Substitutions in a minibinder against a bacterial GYD domain-containing protein

The target is a bacterial GYD domain-containing protein, or possibly one domain of it: MIFHITSQHDYESCEGTQEQRGEDVRPRSERQQWVEGNDKVKVIGAYGYQTQHRYYAIVEADDYADVQALFSAAGHIRAGEVEVVPVNDAIAKRKEFGEWGKYPV

The starting minibinder has 94 residues: GPVVRVPLNGTARVVVRDGDVAVVVEVSVEREPADDDDDGPLALVTIESREVDANPADRPGKFKMYIPVKSDVLVFEIDFKGVYERDEDDLRDQ

The site on the target combines a β-strand, G80 to P86, with a largely helical stretch that includes Y64, Q68, F71 and S72. A loop carrying H76, I77 and R78 joins the two, and M1, F3, V87, N88 and K93 extend the surface. All structures and binding effects here come from prediction, not measurement. Each design is made from and compared with the reference, the best design so far, which is initially the starting sequence.

Design 1. V23→W/E85→W puts tryptophans on binder strands 3 and 7. Neither old residue has assignable contacts, since the starting binder has no reliable placement on the target. The pair is predicted to leave stability about the same. The added aromatic surface does not settle the placement, and the start remains the reference.

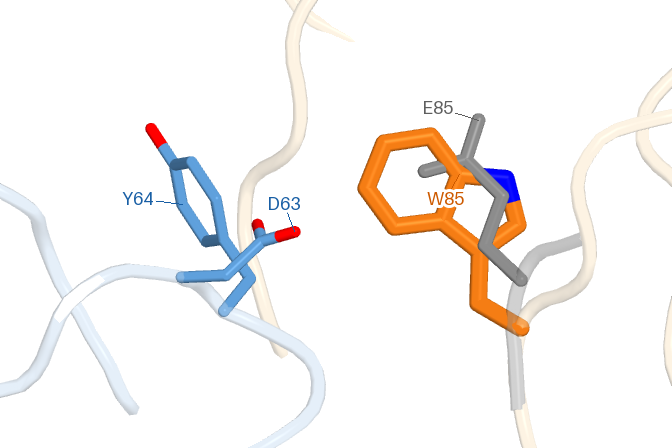
E85→W is shown near target D63 and Y64, with the old side chain gray, the new one orange and target residues blue. The close-ups each come from a single predicted structure, whose polar contacts are dashed; the text follows the consensus of the predictions, so the two can differ.

Design 2. I67→M replaces a β-branched residue on strand 5, its partners unknown, with a longer, flexible one. The substitution is computed to be neutral and is not kept. The binding mode stays undefined.

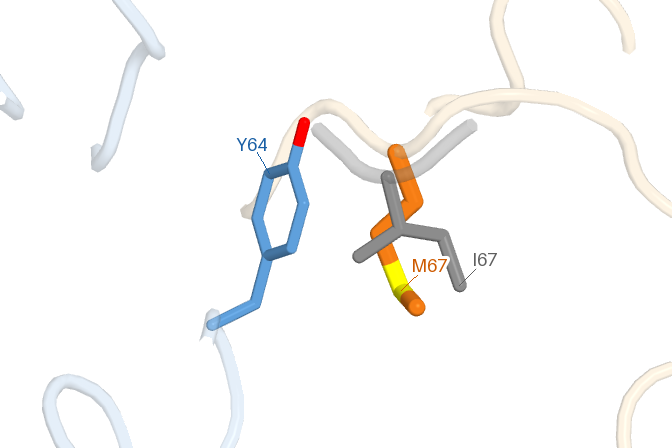
I67→M is shown with target Y64.

Design 3. I67→F tries an aromatic ring in place of the same isoleucine. Predicted stability hardly moves. There is still no trustworthy interface to inspect, and the reference keeps I67.

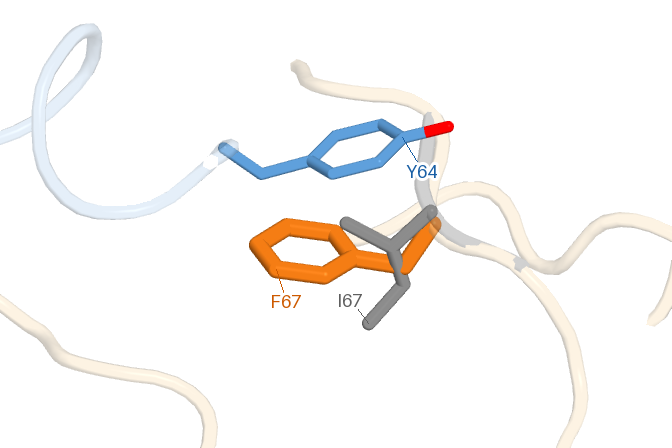
I67→F appears beside target Y64.

Design 4. E85→R reverses a charge on strand 7. The computed effect is neither favorable nor unfavorable. Neither charge yields a dependable docking, and glutamate stays.

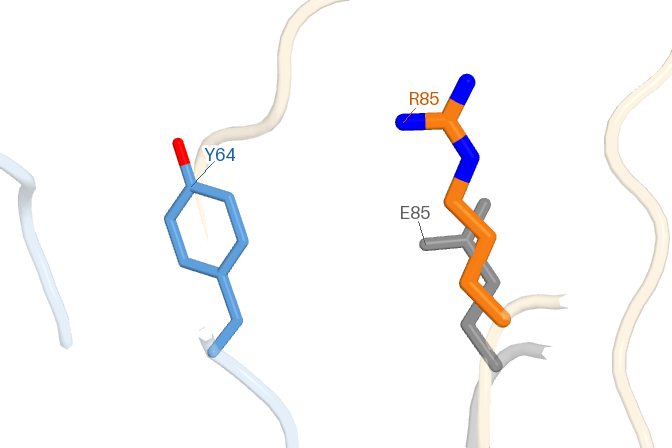
E85→R is drawn with target Y64.

Design 5. G82→A adds a methyl group to a strand 7 glycine of unknown contacts. This is predicted to destabilize the complex and is dropped. Glycine may allow a backbone shape or close approach that alanine cannot, but with both placements uncertain, that is conjecture.

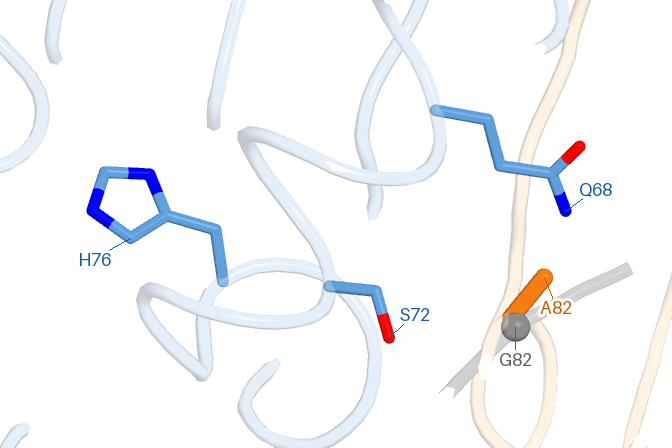
G82→A is shown with target Q68, S72 and H76.

Design 6. K81→E reverses the charge of a loop lysine that has no established partner. It is computed to make little difference, so the reference stands. The model does now show a hydrogen bond from the backbone of binder E81 to target S72, without any overall gain.

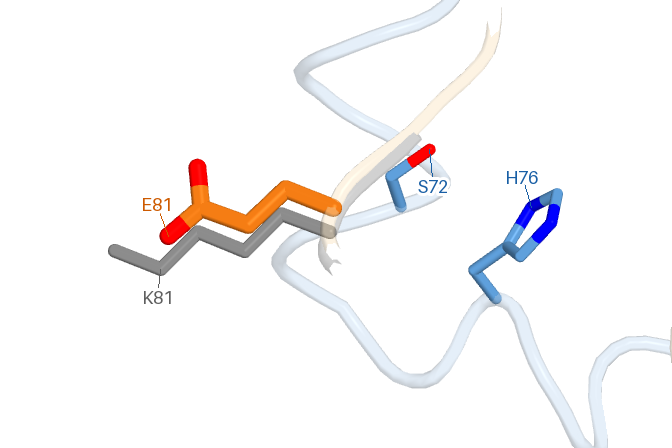
K81→E appears with target S72 and H76.

Design 7. R59→K/K81→N alters two loop residues of undefined contacts, keeping one positive charge and removing the other. No real change in stability is predicted. The binder's position is unresolved, and neither substitution is retained.

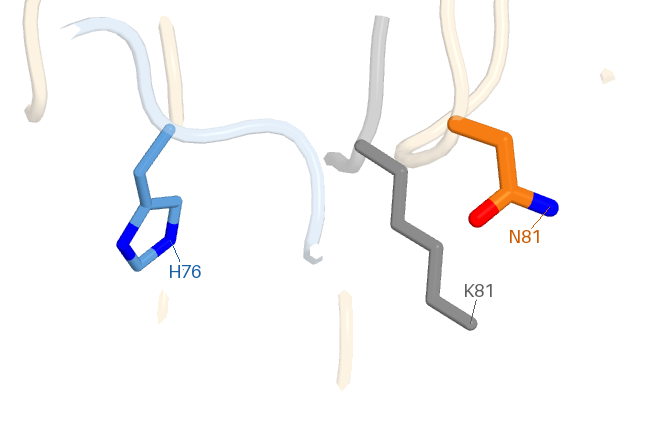
K81→N is shown near target H76.

Design 8. R59→N/K62→Y removes two positive charges, in a loop and on strand 5, neither with known partners. The pair is computed to be unfavorable and is discarded. Without a credible interface, I cannot explain the loss or assign it to either substitution.

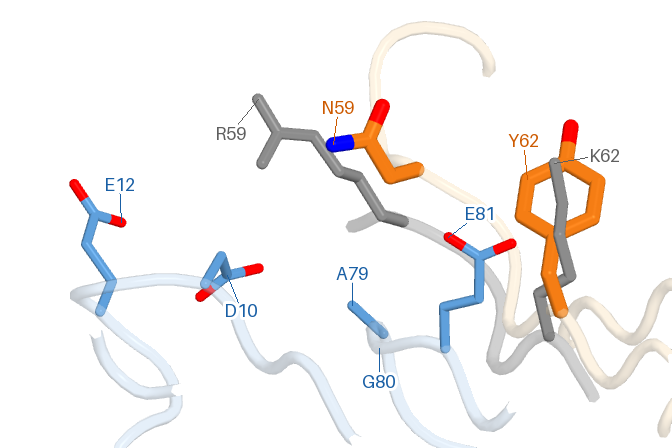
R59→N/K62→Y is drawn with target D10, E12, A79, G80 and E81.

Design 9. V83→Y exchanges a strand 7 valine, likewise unplaced, for a large phenolic side chain. The complex is predicted to be about as stable as before. Docking remains uncertain, and valine stays.

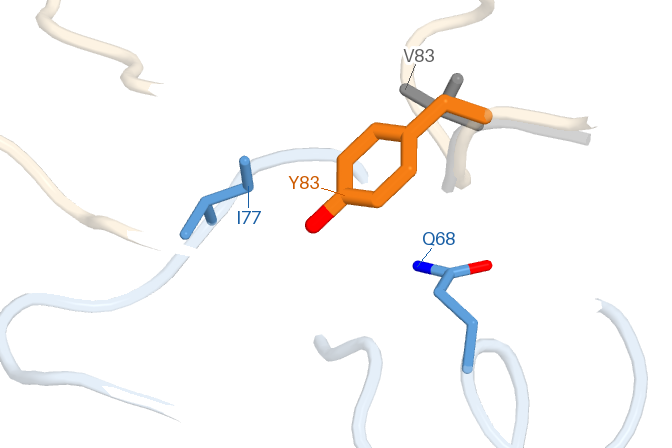
V83→Y appears with target Q68 and I77.

Design 10. K81→L swaps the loop lysine for a hydrophobic residue. The computed result is neutral, and the reference is unchanged. Hydrophobicity here seems insufficient to define a binding mode.

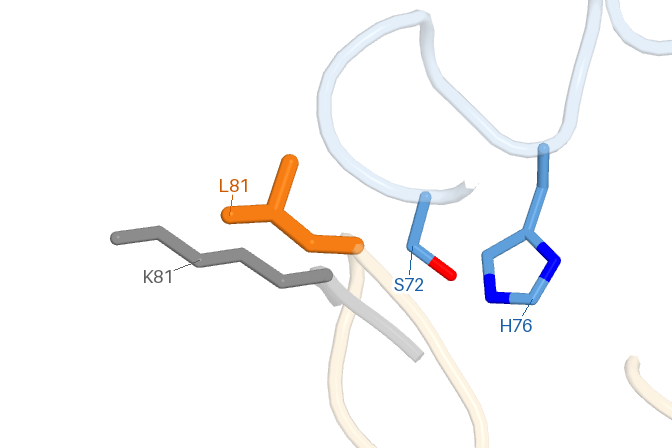
K81→L is shown with target S72 and H76.

Design 11. F63→W/K64→N enlarges an aromatic residue on strand 5 and shortens and neutralizes its neighbor, both still without assignable contacts. Together they are predicted to destabilize the complex, and both are dropped. The model is too uncertain to say why.

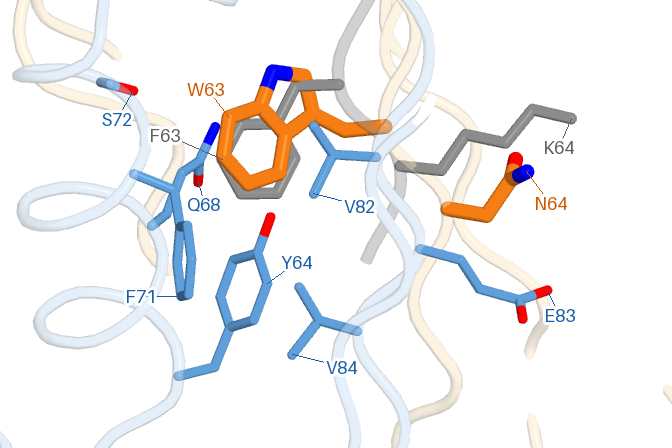
F63→W/K64→N is drawn among target Y64, Q68, F71, S72, V82, E83 and V84.

Design 12. D39→F replaces an aspartate of unknown contacts in a very acidic binder loop. The substitution is predicted to stabilize the complex, and this design becomes the reference. The binder now has a well-defined position, with F39 lying against target M1, P86, V87 and N88. The ring probably anchors the loop on this largely nonpolar patch, where burying a carboxylate would be costly.

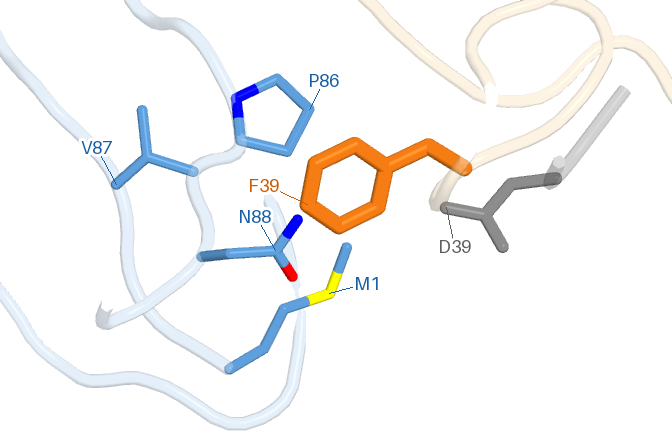
D39→F is shown with target M1, P86, V87 and N88.

Design 13. D38→E/K81→H changes two loop residues. D38 rests against target N88, hydrogen-bonds to it and forms a salt bridge with target K93, while the K81 backbone hydrogen-bonds to target S72. The pair is computed to be neutral and is not carried forward. E38 and H81 reproduce those contacts, presumably because glutamate keeps the carboxylate and a backbone bond does not require lysine.

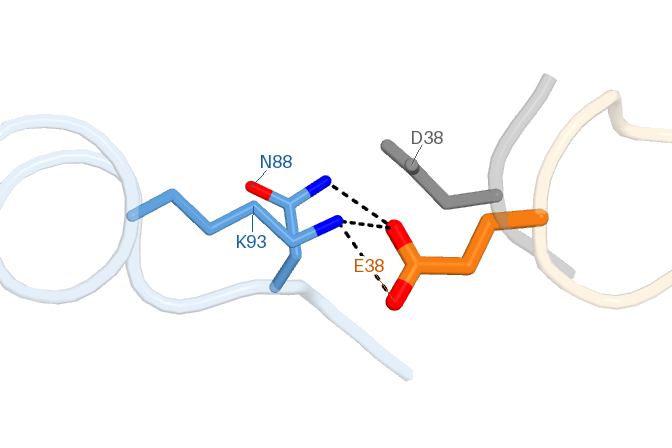
D38→E appears with target N88 and K93.

Design 14. K81→P puts proline in place of the lysine whose backbone bonds to target S72. This is computed to be favorable and joins F39 in the reference. The hydrogen bond disappears, but the ring nestles against target S72, A73 and H76, and binder Y66 gains contact with target P86. Compact packing and a stiffer loop plausibly outweigh the lost bond. Glutamate, asparagine, leucine and histidine impose no such restraint, although only histidine is tested with F39 present.

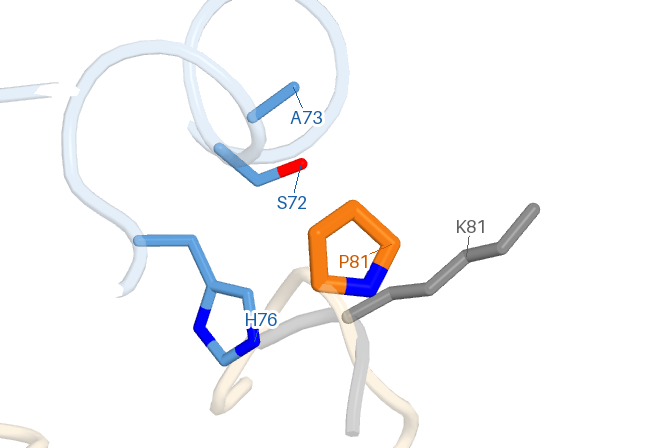
K81→P is shown with target S72, A73 and H76, the old binder superimposed on the new pose.

Design 15. A12→E/I67→M changes a strand 2 alanine that makes no persistent target contact and an isoleucine that touches target Y64. The pair is predicted to stabilize the complex, and both enter the reference. Binder E12 also lacks a steady partner, whereas M67 reaches both Y64 and Q68 of the target. Elsewhere, binder L42 meets target Y64, binder M65 meets target V67, and the binder V83 backbone hydrogen-bonds to target S72. Methionine's reach is a plausible contributor, but the two substitutions are not separated in this background. I67→M alone is neutral in design 2, perhaps because that binder has no settled interface to improve.

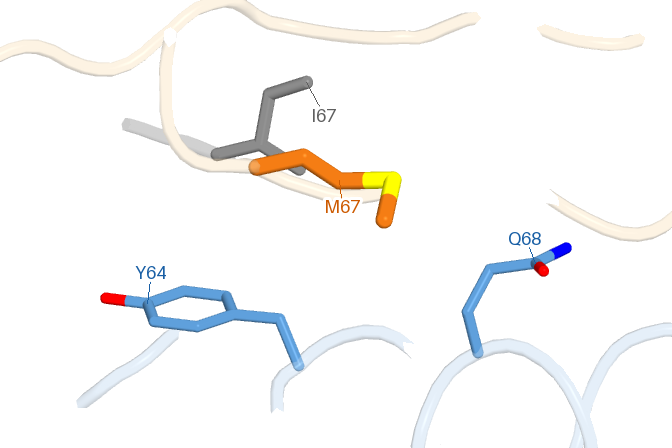
I67→M is drawn with target Y64 and Q68.

Design 16. K64→N now comes alone. The lysine lies against target E83, and its backbone pairs with that of target V82 and V84. The computed effect is unfavorable, so lysine stays. Asparagine preserves these contacts and binder F80 picks up target I77, but the salt bridge from binder E51 to target R78 is lost. That loss may contribute, as may removing a positive charge beside the acidic E83.

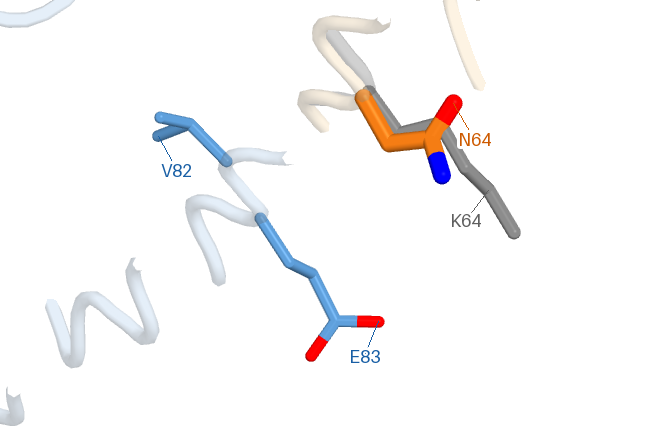
K64→N appears with target V82 and E83.

Design 17. M67→L puts a branched side chain in place of the methionine spanning target Y64 and Q68. It is predicted to destabilize the complex severely, and methionine is retained. Leucine touches only Y64, and the binder shifts. Binder L42, F63 and M65 lose their respective contacts with target Y64, F71 and V67, while binder F63, K64 and D79 gain contacts with target I77, E81 and Q68. The shorter, branched residue apparently fits the helix less well, loosening the hydrophobic packing around it.

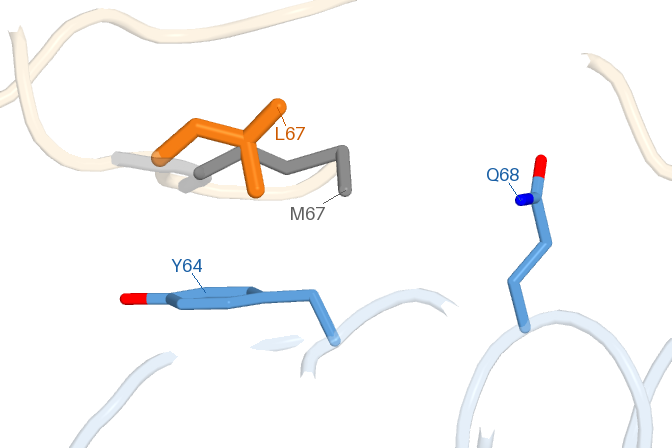
M67→L is shown with target Y64 and Q68.

Design 18. P60→L replaces a loop proline that only grazes target G80. The substitution is computed to be unfavorable, and the reference holds. L60 gains a main-chain hydrogen bond with G80, so the contacts do not explain the result. Losing proline's restraint on the loop may cost more than the bond returns.

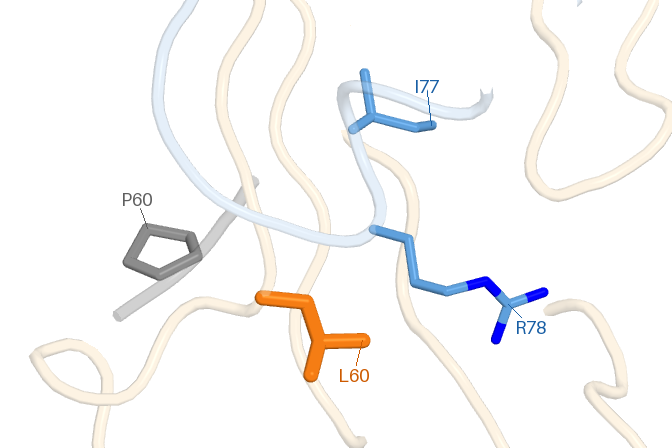
P60→L is drawn with target I77 and R78.

The best overall is design 15, which carries A12→E/D39→F/I67→M/K81→P and is predicted to form a far more stable complex than the start, with a confidently modelled interface. Its sequence is: GPVVRVPLNGTERVVVRDGDVAVVVEVSVEREPADDDDFGPLALVTIESREVDANPADRPGKFKMYMPVKSDVLVFEIDFPGVYERDEDDLRDQ

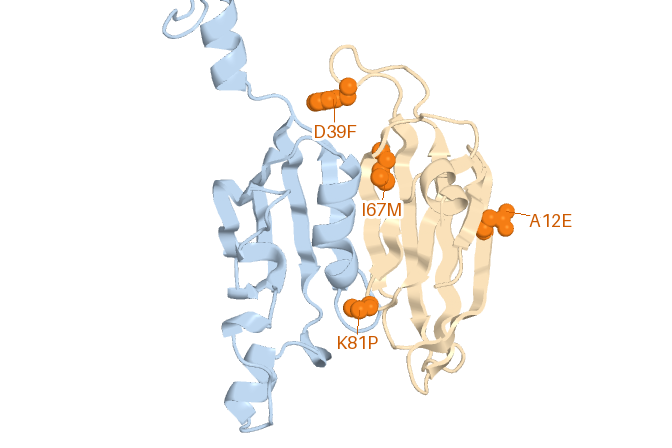
The whole final complex is shown with the target pale blue, the binder pale orange and the side chains that differ from the start as orange spheres.

For this target, the predictions favor a binder that pairs a strand with the target's strand and lays hydrophobic side chains against the neighboring helix. Binder K62, K64 and Y66 supply main-chain hydrogen bonds along target G80, V82 and V84. Between them, F63 and M65 cover a surface that includes target F3, V67, F71 and V84. Position 67 does best with a long, unbranched methionine reaching target Y64 and Q68, and position 64 prefers lysine to asparagine beside target E83.

Around this core, the models favor phenylalanine at binder position 39 for the target's M1, P86 and V87 patch, and proline at 81 against target A73 and H76. Either acidic residue appears to serve at 38, opposite target N88 and K93. Binder E51 pairs with target R78, D18 and S49 hydrogen-bond to target H76, and the backbone of binder strand 7 bonds to target Q68 and S72, although these contacts are not individually tested.

The predictions argue most strongly against leucine at binder position 67, and also against asparagine at 64 and leucine at 60. G82→A, R59→N/K62→Y and F63→W/K64→N are computed to be unfavorable too, though only tried in a binder whose placement is uncertain. An extra hydrogen bond alone brings no predicted gain in these designs, whereas each gain comes with added side-chain packing against the target.